# A nanobody against an HTH domain protein, one mutant at a time

A tryptophan on a strand of the target, an HTH domain protein, is the landmark of this binding site. The site also takes in several valines and a lysine, a loop carrying an aspartate and a proline, and a helix bearing a tyrosine.

Target sequence: MGSPGRKPTVADEDILAVFRQASDPVLTTQEVSNELEIGHRGTFDRLKKLVEMDDLSMKKVGDTGAVWWYPAALRNKYQS

Starting nanobody (VHH, 125 residues): QVQLVESGGGSVQAGGSLRLSCAASGSDYDIIIVGWFRQAPGKEREGVAALVVEDGSAYYADSVKGRFTVSLDNAKNTVYLQMNSLKPEDTALYYCAAQVVGPDGSKVSSGFGYWGQGTQVTVSA

Predicted complex (target, then binder):
């Protein structure tokens, strides 16, 4: 009997929660990937989509790296 | 390696203003975010404000929002904390701190890895 509900399903809100729960204000793709059941490339693609939707912000660093931050989470961390 | 030096602390009466400076020096690293923190005697260090260098976005603790403003002078590699309408409760040792990334795009350290020595702000009633 298959168990579809046990397969990891990562919603956008699960990704944003990584930023809300992190102590670091800015995260690398690998740091986000470590908190999700998604590989590095899949995480990058999901984070890029969230930037396109204006949920996240990012900066390219070096040749292939990126750092990401969630403005709403930063507002909450410093507002509280 | 990055070095941060705070200045601008001092004593003022309640209602007064001070501007703190956080001058950054060093090479081969990009500062991504600068945070201002404070610690009053007997209390835990708390975040006060933050500035994301890339886009100039600023974030504030509720206790200082509307009174403090963080800004950046790129030409001087200096972040400022303008503190207006100061209250005795603002008395603390103020630190700036930075999260940086190296030239290969990796973070040098988790969180705020570089800290200044601090500058004292004292607000008398």

All structures and outcomes here are computed rather than measured, so read any effect on binding as a prediction. Numbering runs sequentially along each chain, without an antibody scheme. A script chooses the changes, and each mutant is built on the best design so far and compared with it.

## The aspartate loop and the strand face

The first change is G111N in the binder's CDR3, where the glycine backbone hydrogen-bonds to target D24. By the score, the mutant is level with the start, and it is not kept. Asparagine makes the same backbone bond, and its side chain appears to add nothing here.

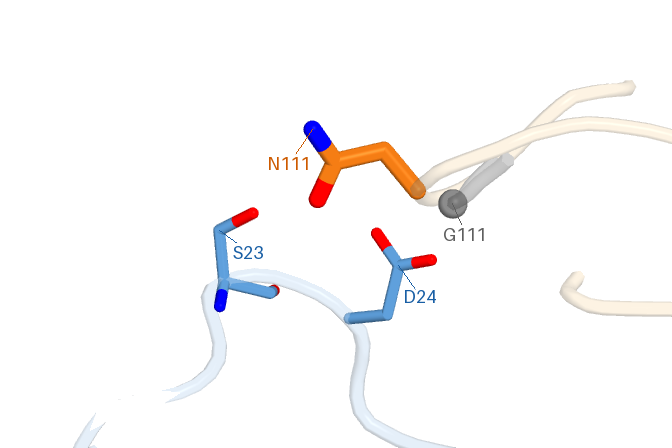
G111N beside target S23 and D24, with the old side chain in gray, the new one in orange and target residues in blue. Throughout, dashed lines are the polar contacts of just the one model drawn; the discussion ignores those that don't recur across predictions.

I32F changes a CDR1 isoleucine that rests against target V26, K59 and V67. This mutant is inferior by the score and is dropped. Its binding position cannot be modelled with confidence, so there are no new contacts to interpret. Possibly the rigid ring is too large for a space that accommodates isoleucine.

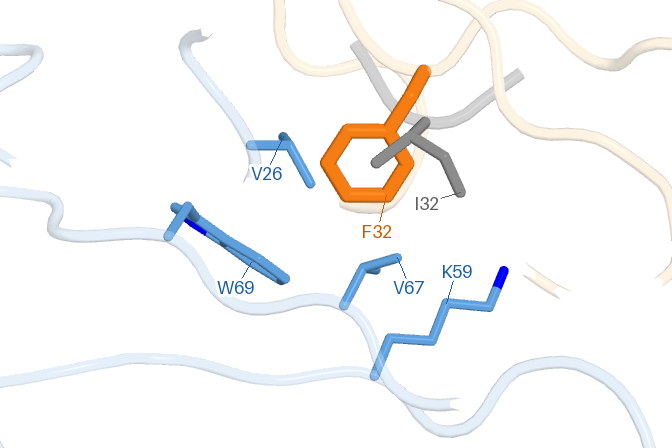
I32F with target V26, K59, V67 and W69.

In CDR3, S110K replaces a serine that hydrogen-bonds to target D24. The result is about a tie, so serine stays. Lysine only grazes target S23 and D24, with no salt bridge, while binder K107 gains packing against target E31. Placing opposite charges near each other does not ensure that they pair.

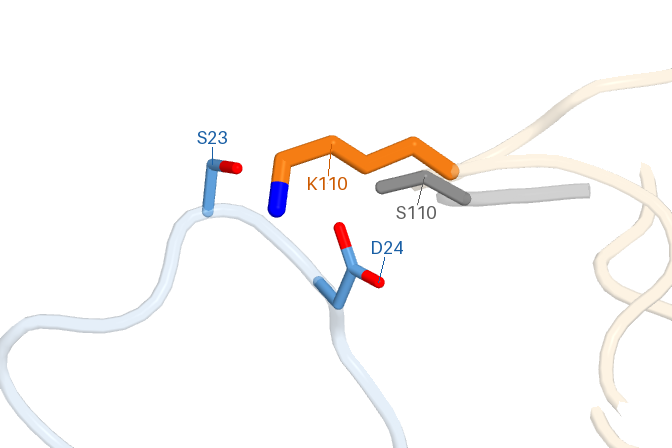
S110K with target S23 and D24.

## The helix and the flank of CDR3

Y59F removes the hydroxyl from a CDR2 tyrosine lying along target P71, L74, R75 and Y78. The score hardly moves, and tyrosine is retained. Phenylalanine loses Y78 but keeps the rest of the helix contact, suggesting that the hydroxyl contributes little.

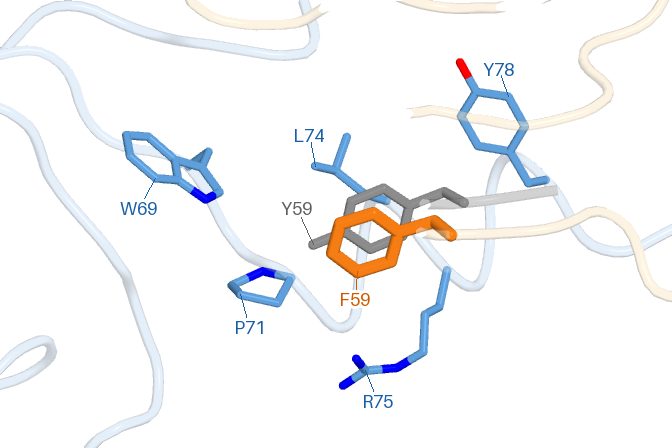
Y59F with target W69, P71, L74, R75 and Y78.

The next mutant combines P103L and S110R in CDR3, where the proline brushes target G62 and the serine bonds to target D24. It comes out even with the start, and neither change is kept. L103 forms a backbone-to-backbone hydrogen bond with G62, R110 only skims target S23 and D24, and binder K107 again settles against target E31. A gain and a loss may cancel, or both may be unimportant.

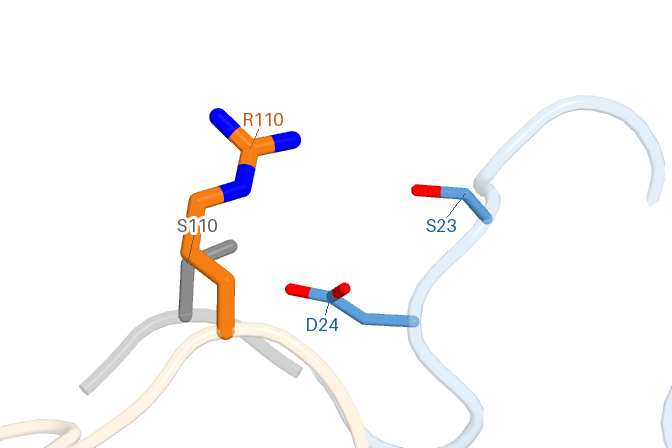
S110R with target S23 and D24.

Y59M puts a flexible side chain in place of the binder tyrosine that spans the target helix from P71 to Y78. It is neither superior nor inferior by the score, so the start stands. Methionine covers target L74, R75 and Y78 but misses P71. Binder K107 gains packing on target E31, and binder Q99 loses its hydrogen bond to the target V26 backbone. Apparently the helix does not require an aromatic partner.

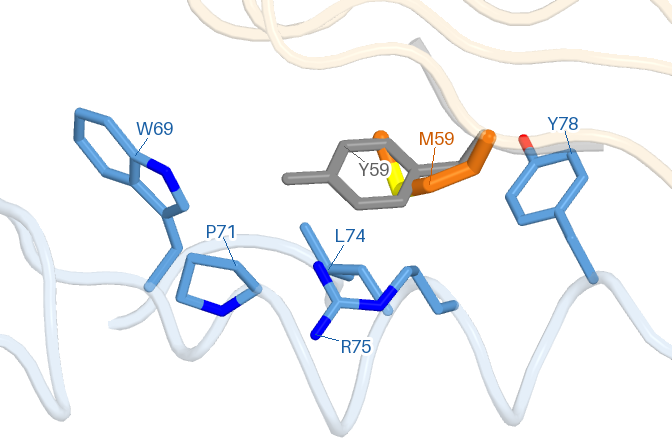
Y59M with target W69, P71, L74, R75 and Y78.

## The strand surface around target V61

D30V changes a CDR1 aspartate that lightly touches target K59. The mutant is superior by the score and becomes the best design so far. Valine makes only glancing contact with target K59 and V61. Binder K107 also packs against target E31, but that occurs in tied mutants too. The contacts explain little, though a nonpolar group may be easier than a hydrated carboxylate to place beside V61.

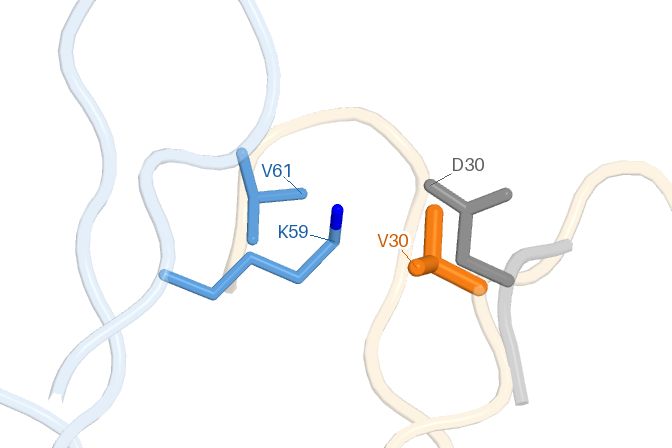
D30V with target K59 and V61.

With V30 carried forward, D104G removes a CDR3 side chain at the fringe of target V61 and G65. The score marks this mutant as inferior, and aspartate stays. Glycine has the same faint contacts, so the cause may lie in a more flexible loop.

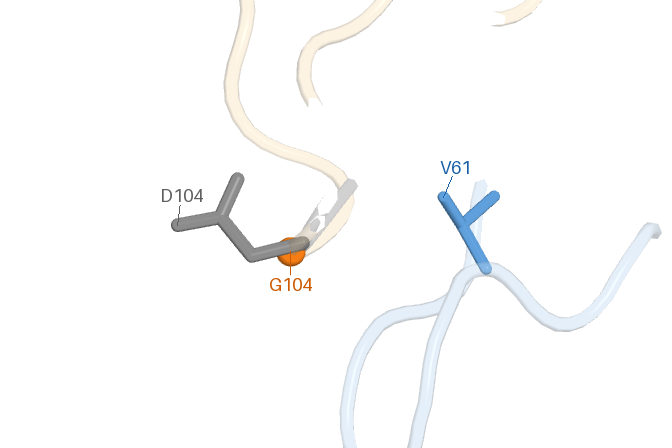
D104G with target V61.

Next door, P103S replaces the binder proline that now skirts target V61 and G62. It too is inferior by the score and is discarded. The contacts are unchanged and offer no explanation. Proline may help shape the loop, although the earlier tie with leucine here, alongside S110R, suggests that its ring is not essential.

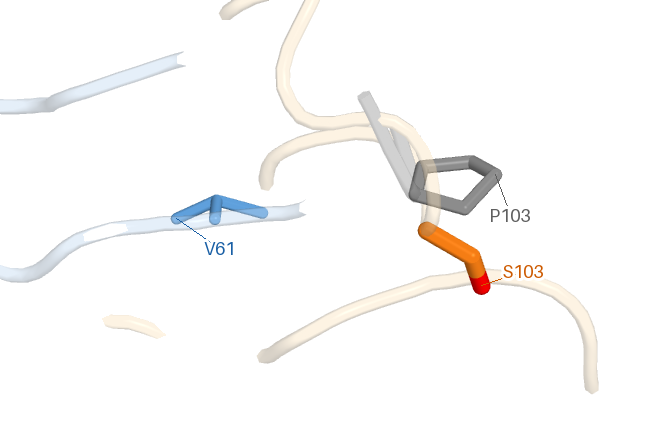
P103S with target V61.

## The nonpolar patch around target V26

Q99I changes a CDR3 glutamine that lies against target P25 and V26 and hydrogen-bonds to the V26 backbone. By the score this mutant is far superior, and I99 joins V30 in the best design so far. Isoleucine keeps the packing without the hydrogen bond, while binder I33 and F112 stop packing against P25. A branched hydrocarbon probably suits this greasy patch better than an amide, which must shed water to sit there. A design can improve even as it loses contacts.

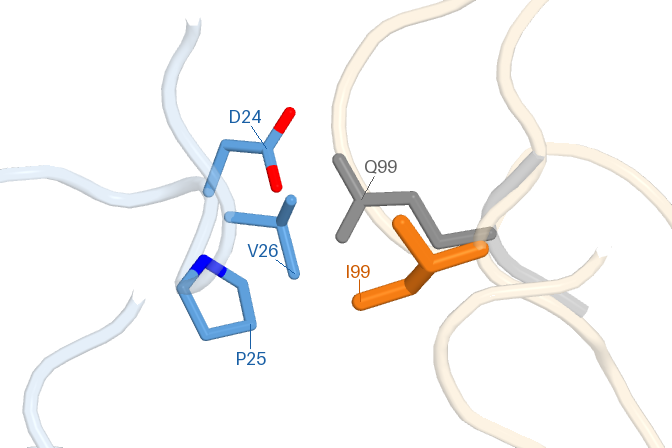
Q99I with target D24, P25 and V26.

V101W enlarges a CDR3 valine nestled against target V61 and V67. The mutant is far inferior by the score, so valine remains. Tryptophan reaches target V26, T28, A66 and V67 but leaves V61, and binder I33 loses a contact it had with target L74. The bulky ring likely disturbs a close fit among small side chains.

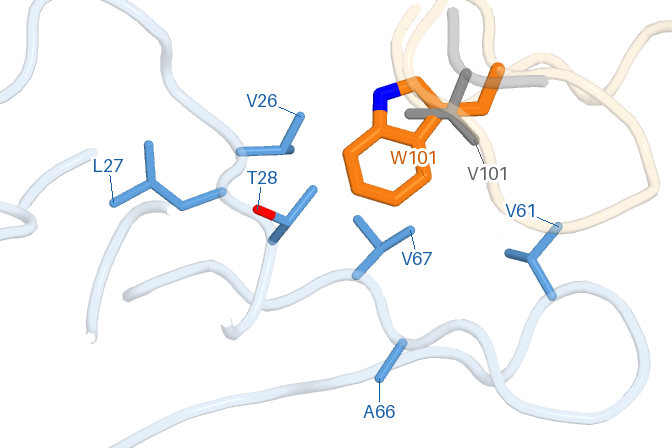
V101W with target V26, L27, T28, V61, A66 and V67.

## CDR2 and CDR3 together

Y59W and D104S arrive together. The binder tyrosine currently rests on target L74, R75 and Y78, and the aspartate grazes target V61 and G65. The pair proves far inferior by the score and is dropped. W59 contacts target P71 and L74, binder F37 picks up target Y78, and S104 keeps the aspartate's faint contacts. Tryptophan may fit the helix poorly, but replacing D104 has already hurt once, so neither change can be singled out.

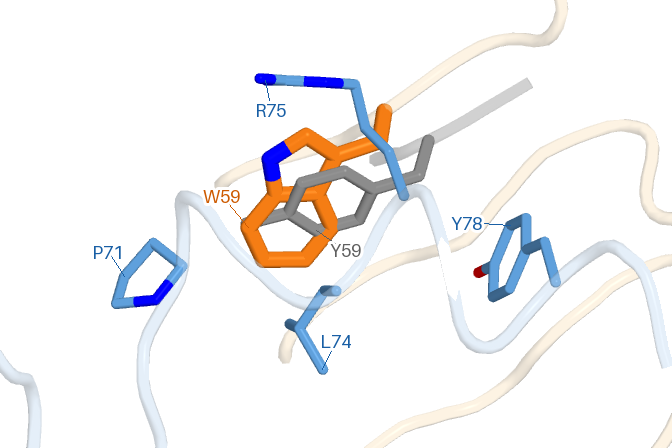
Y59W with target P71, L74, R75 and Y78.

Another mutant pairs A58P with G111N. Binder A58 has no consistent target contact, while G111 bonds through its backbone to target D24. This combination is superior by the score, and both changes are carried forward. N111 keeps the backbone bond, packs against D24 and hydrogen-bonds to the backbone of target S23. P58 has no stable target contact either, and binder I33 leaves target L74. The asparagine's contacts may help, or proline may stiffen CDR2. Since G111N alone only ties in the starting design, the credit belongs to the pair in this background.

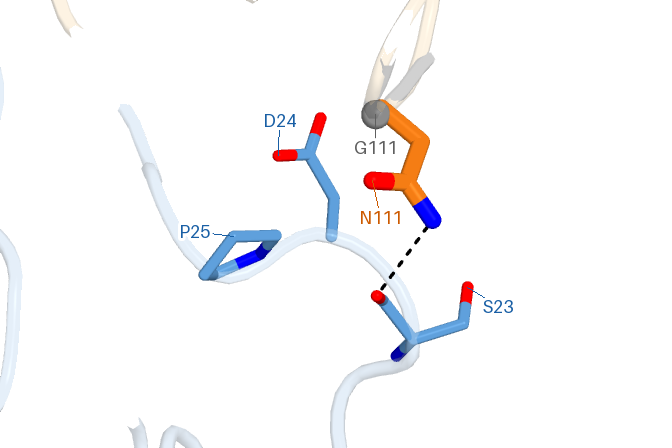
G111N with target S23, D24 and P25.

## CDR3 from tip to base

G105I adds a branched side chain where the binder's glycine lightly touches target T28, V61 and V67. The result is far inferior by the score, and glycine is kept. I105 presses against T28 and V61, and binder V108 also meets T28. However, binder V30 loses its packing on target V61, binder V101 leaves target V67, and binder K107 loses its salt bridge to target D24. The added bulk seems to pry existing contacts apart.

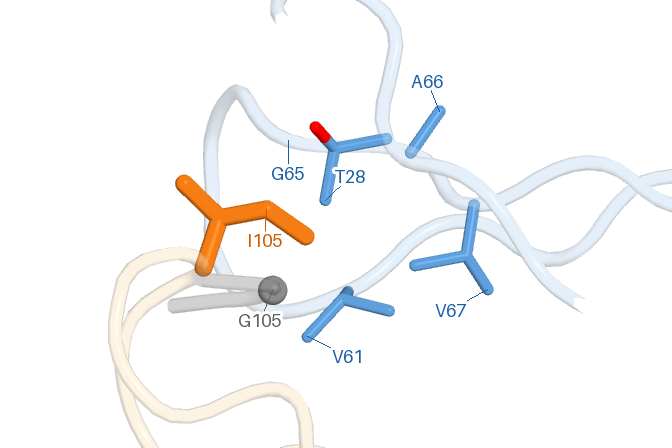
G105I with target T28, V61, G65, A66 and V67.

S110A takes the hydroxyl off a binder serine that by now only brushes target D24. The score is essentially unchanged, and the change is not adopted. Alanine makes the same light contact, so the hydroxyl looks dispensable.

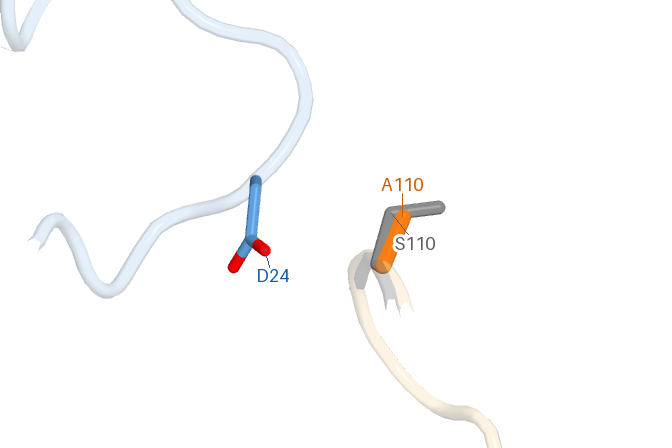
S110A with target D24.

F112L replaces a binder phenylalanine that has only marginal contact with target Y78. By the score the mutant is far inferior, and it is set aside. Leucine finds no lasting target contact. Binder N111 loses its hydrogen bonds to target S23 and D24, and binder V30 loses its packing on target V61, although binder I33 regains target L74. These scattered effects suggest that the ring supports the shape of CDR3.

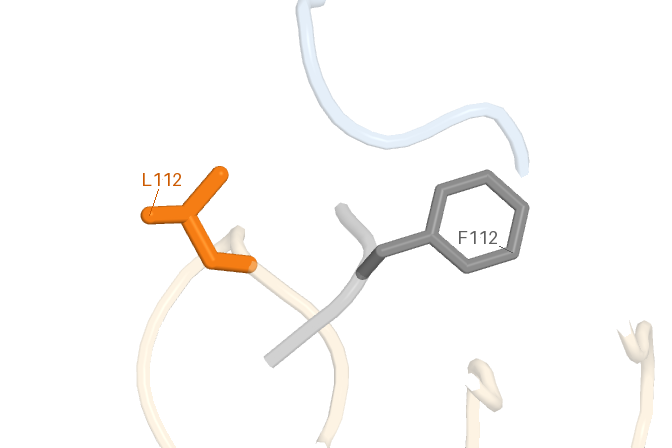
F112L, with the old binder laid onto the new pose and no target residue close enough to be drawn.

S110D introduces a negative charge where the binder's serine skims target D24. It scores on a par with the best design so far, which stays as it is. The new carboxylate sits near the like-charged D24 without an evident penalty, perhaps because water screens the repulsion.

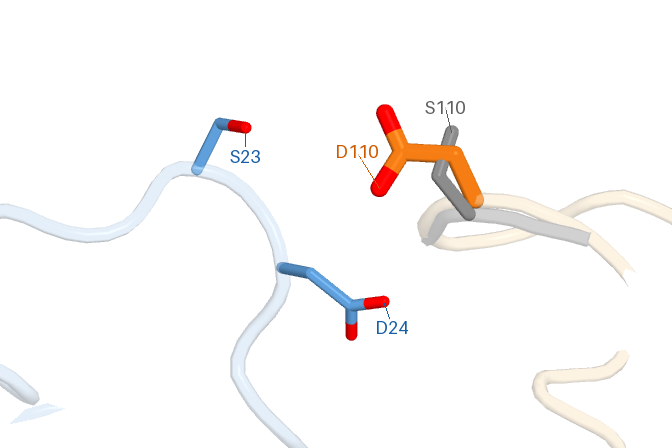
S110D with target S23 and D24.

## The whole interface

The best design overall carries D30V, A58P, Q99I and G111N. It is far superior to the start by the score, and its interface is predicted with confidence.

Final sequence: QVQLVESGGGSVQAGGSLRLSCAASGSDYVIIIVGWFRQAPGKEREGVAALVVEDGSPYYADSVKGRFTVSLDNAKNTVYLQMNSLKPEDTALYYCAAIVVGPDGSKVSSNFGYWGQGTQVTVSA

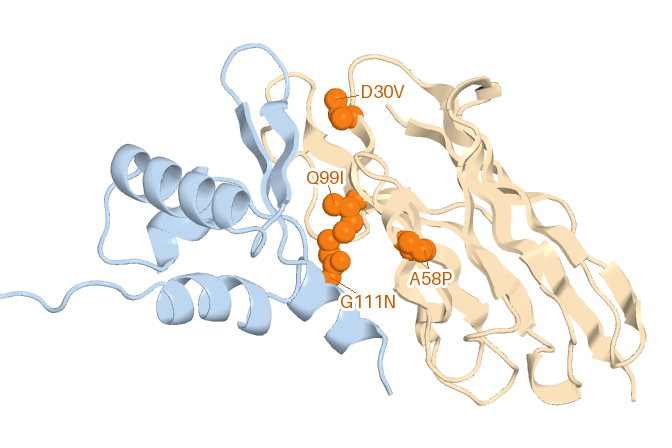
The final complex, with the target in pale blue, the binder in pale orange and the side chains that differ from the start as orange spheres.

The predictions favor compact nonpolar side chains across the middle of the site. Binder I99 covers target P25 and V26, with binder I33 also on V26. Binder I32 meets target V26, V67 and W69, binder V101 meets target V61 and V67, and binder V30 lies on target K59 and V61. Binder V52 and E54 also rest against the target's W69.

Around this center, the models favor specific polar pairings. Binder E54 forms a salt bridge with target K59, and binder K107 does so with target D24 and E31, though neither binder position is varied here. Binder N111, favored in company with P58, hydrogen-bonds to target S23 and D24. Against the helix, binder position 59 accepts tyrosine, phenylalanine or methionine, while position 110 in CDR3 shows no preference among the residues tried.

The predictions argue against large rings at binder positions 32 and 101, bulk at 105, and Y59W combined with D104S. They also favor keeping binder P103, D104 and especially F112, which touch the target only sparingly but may hold CDR3 in the shape that fits it.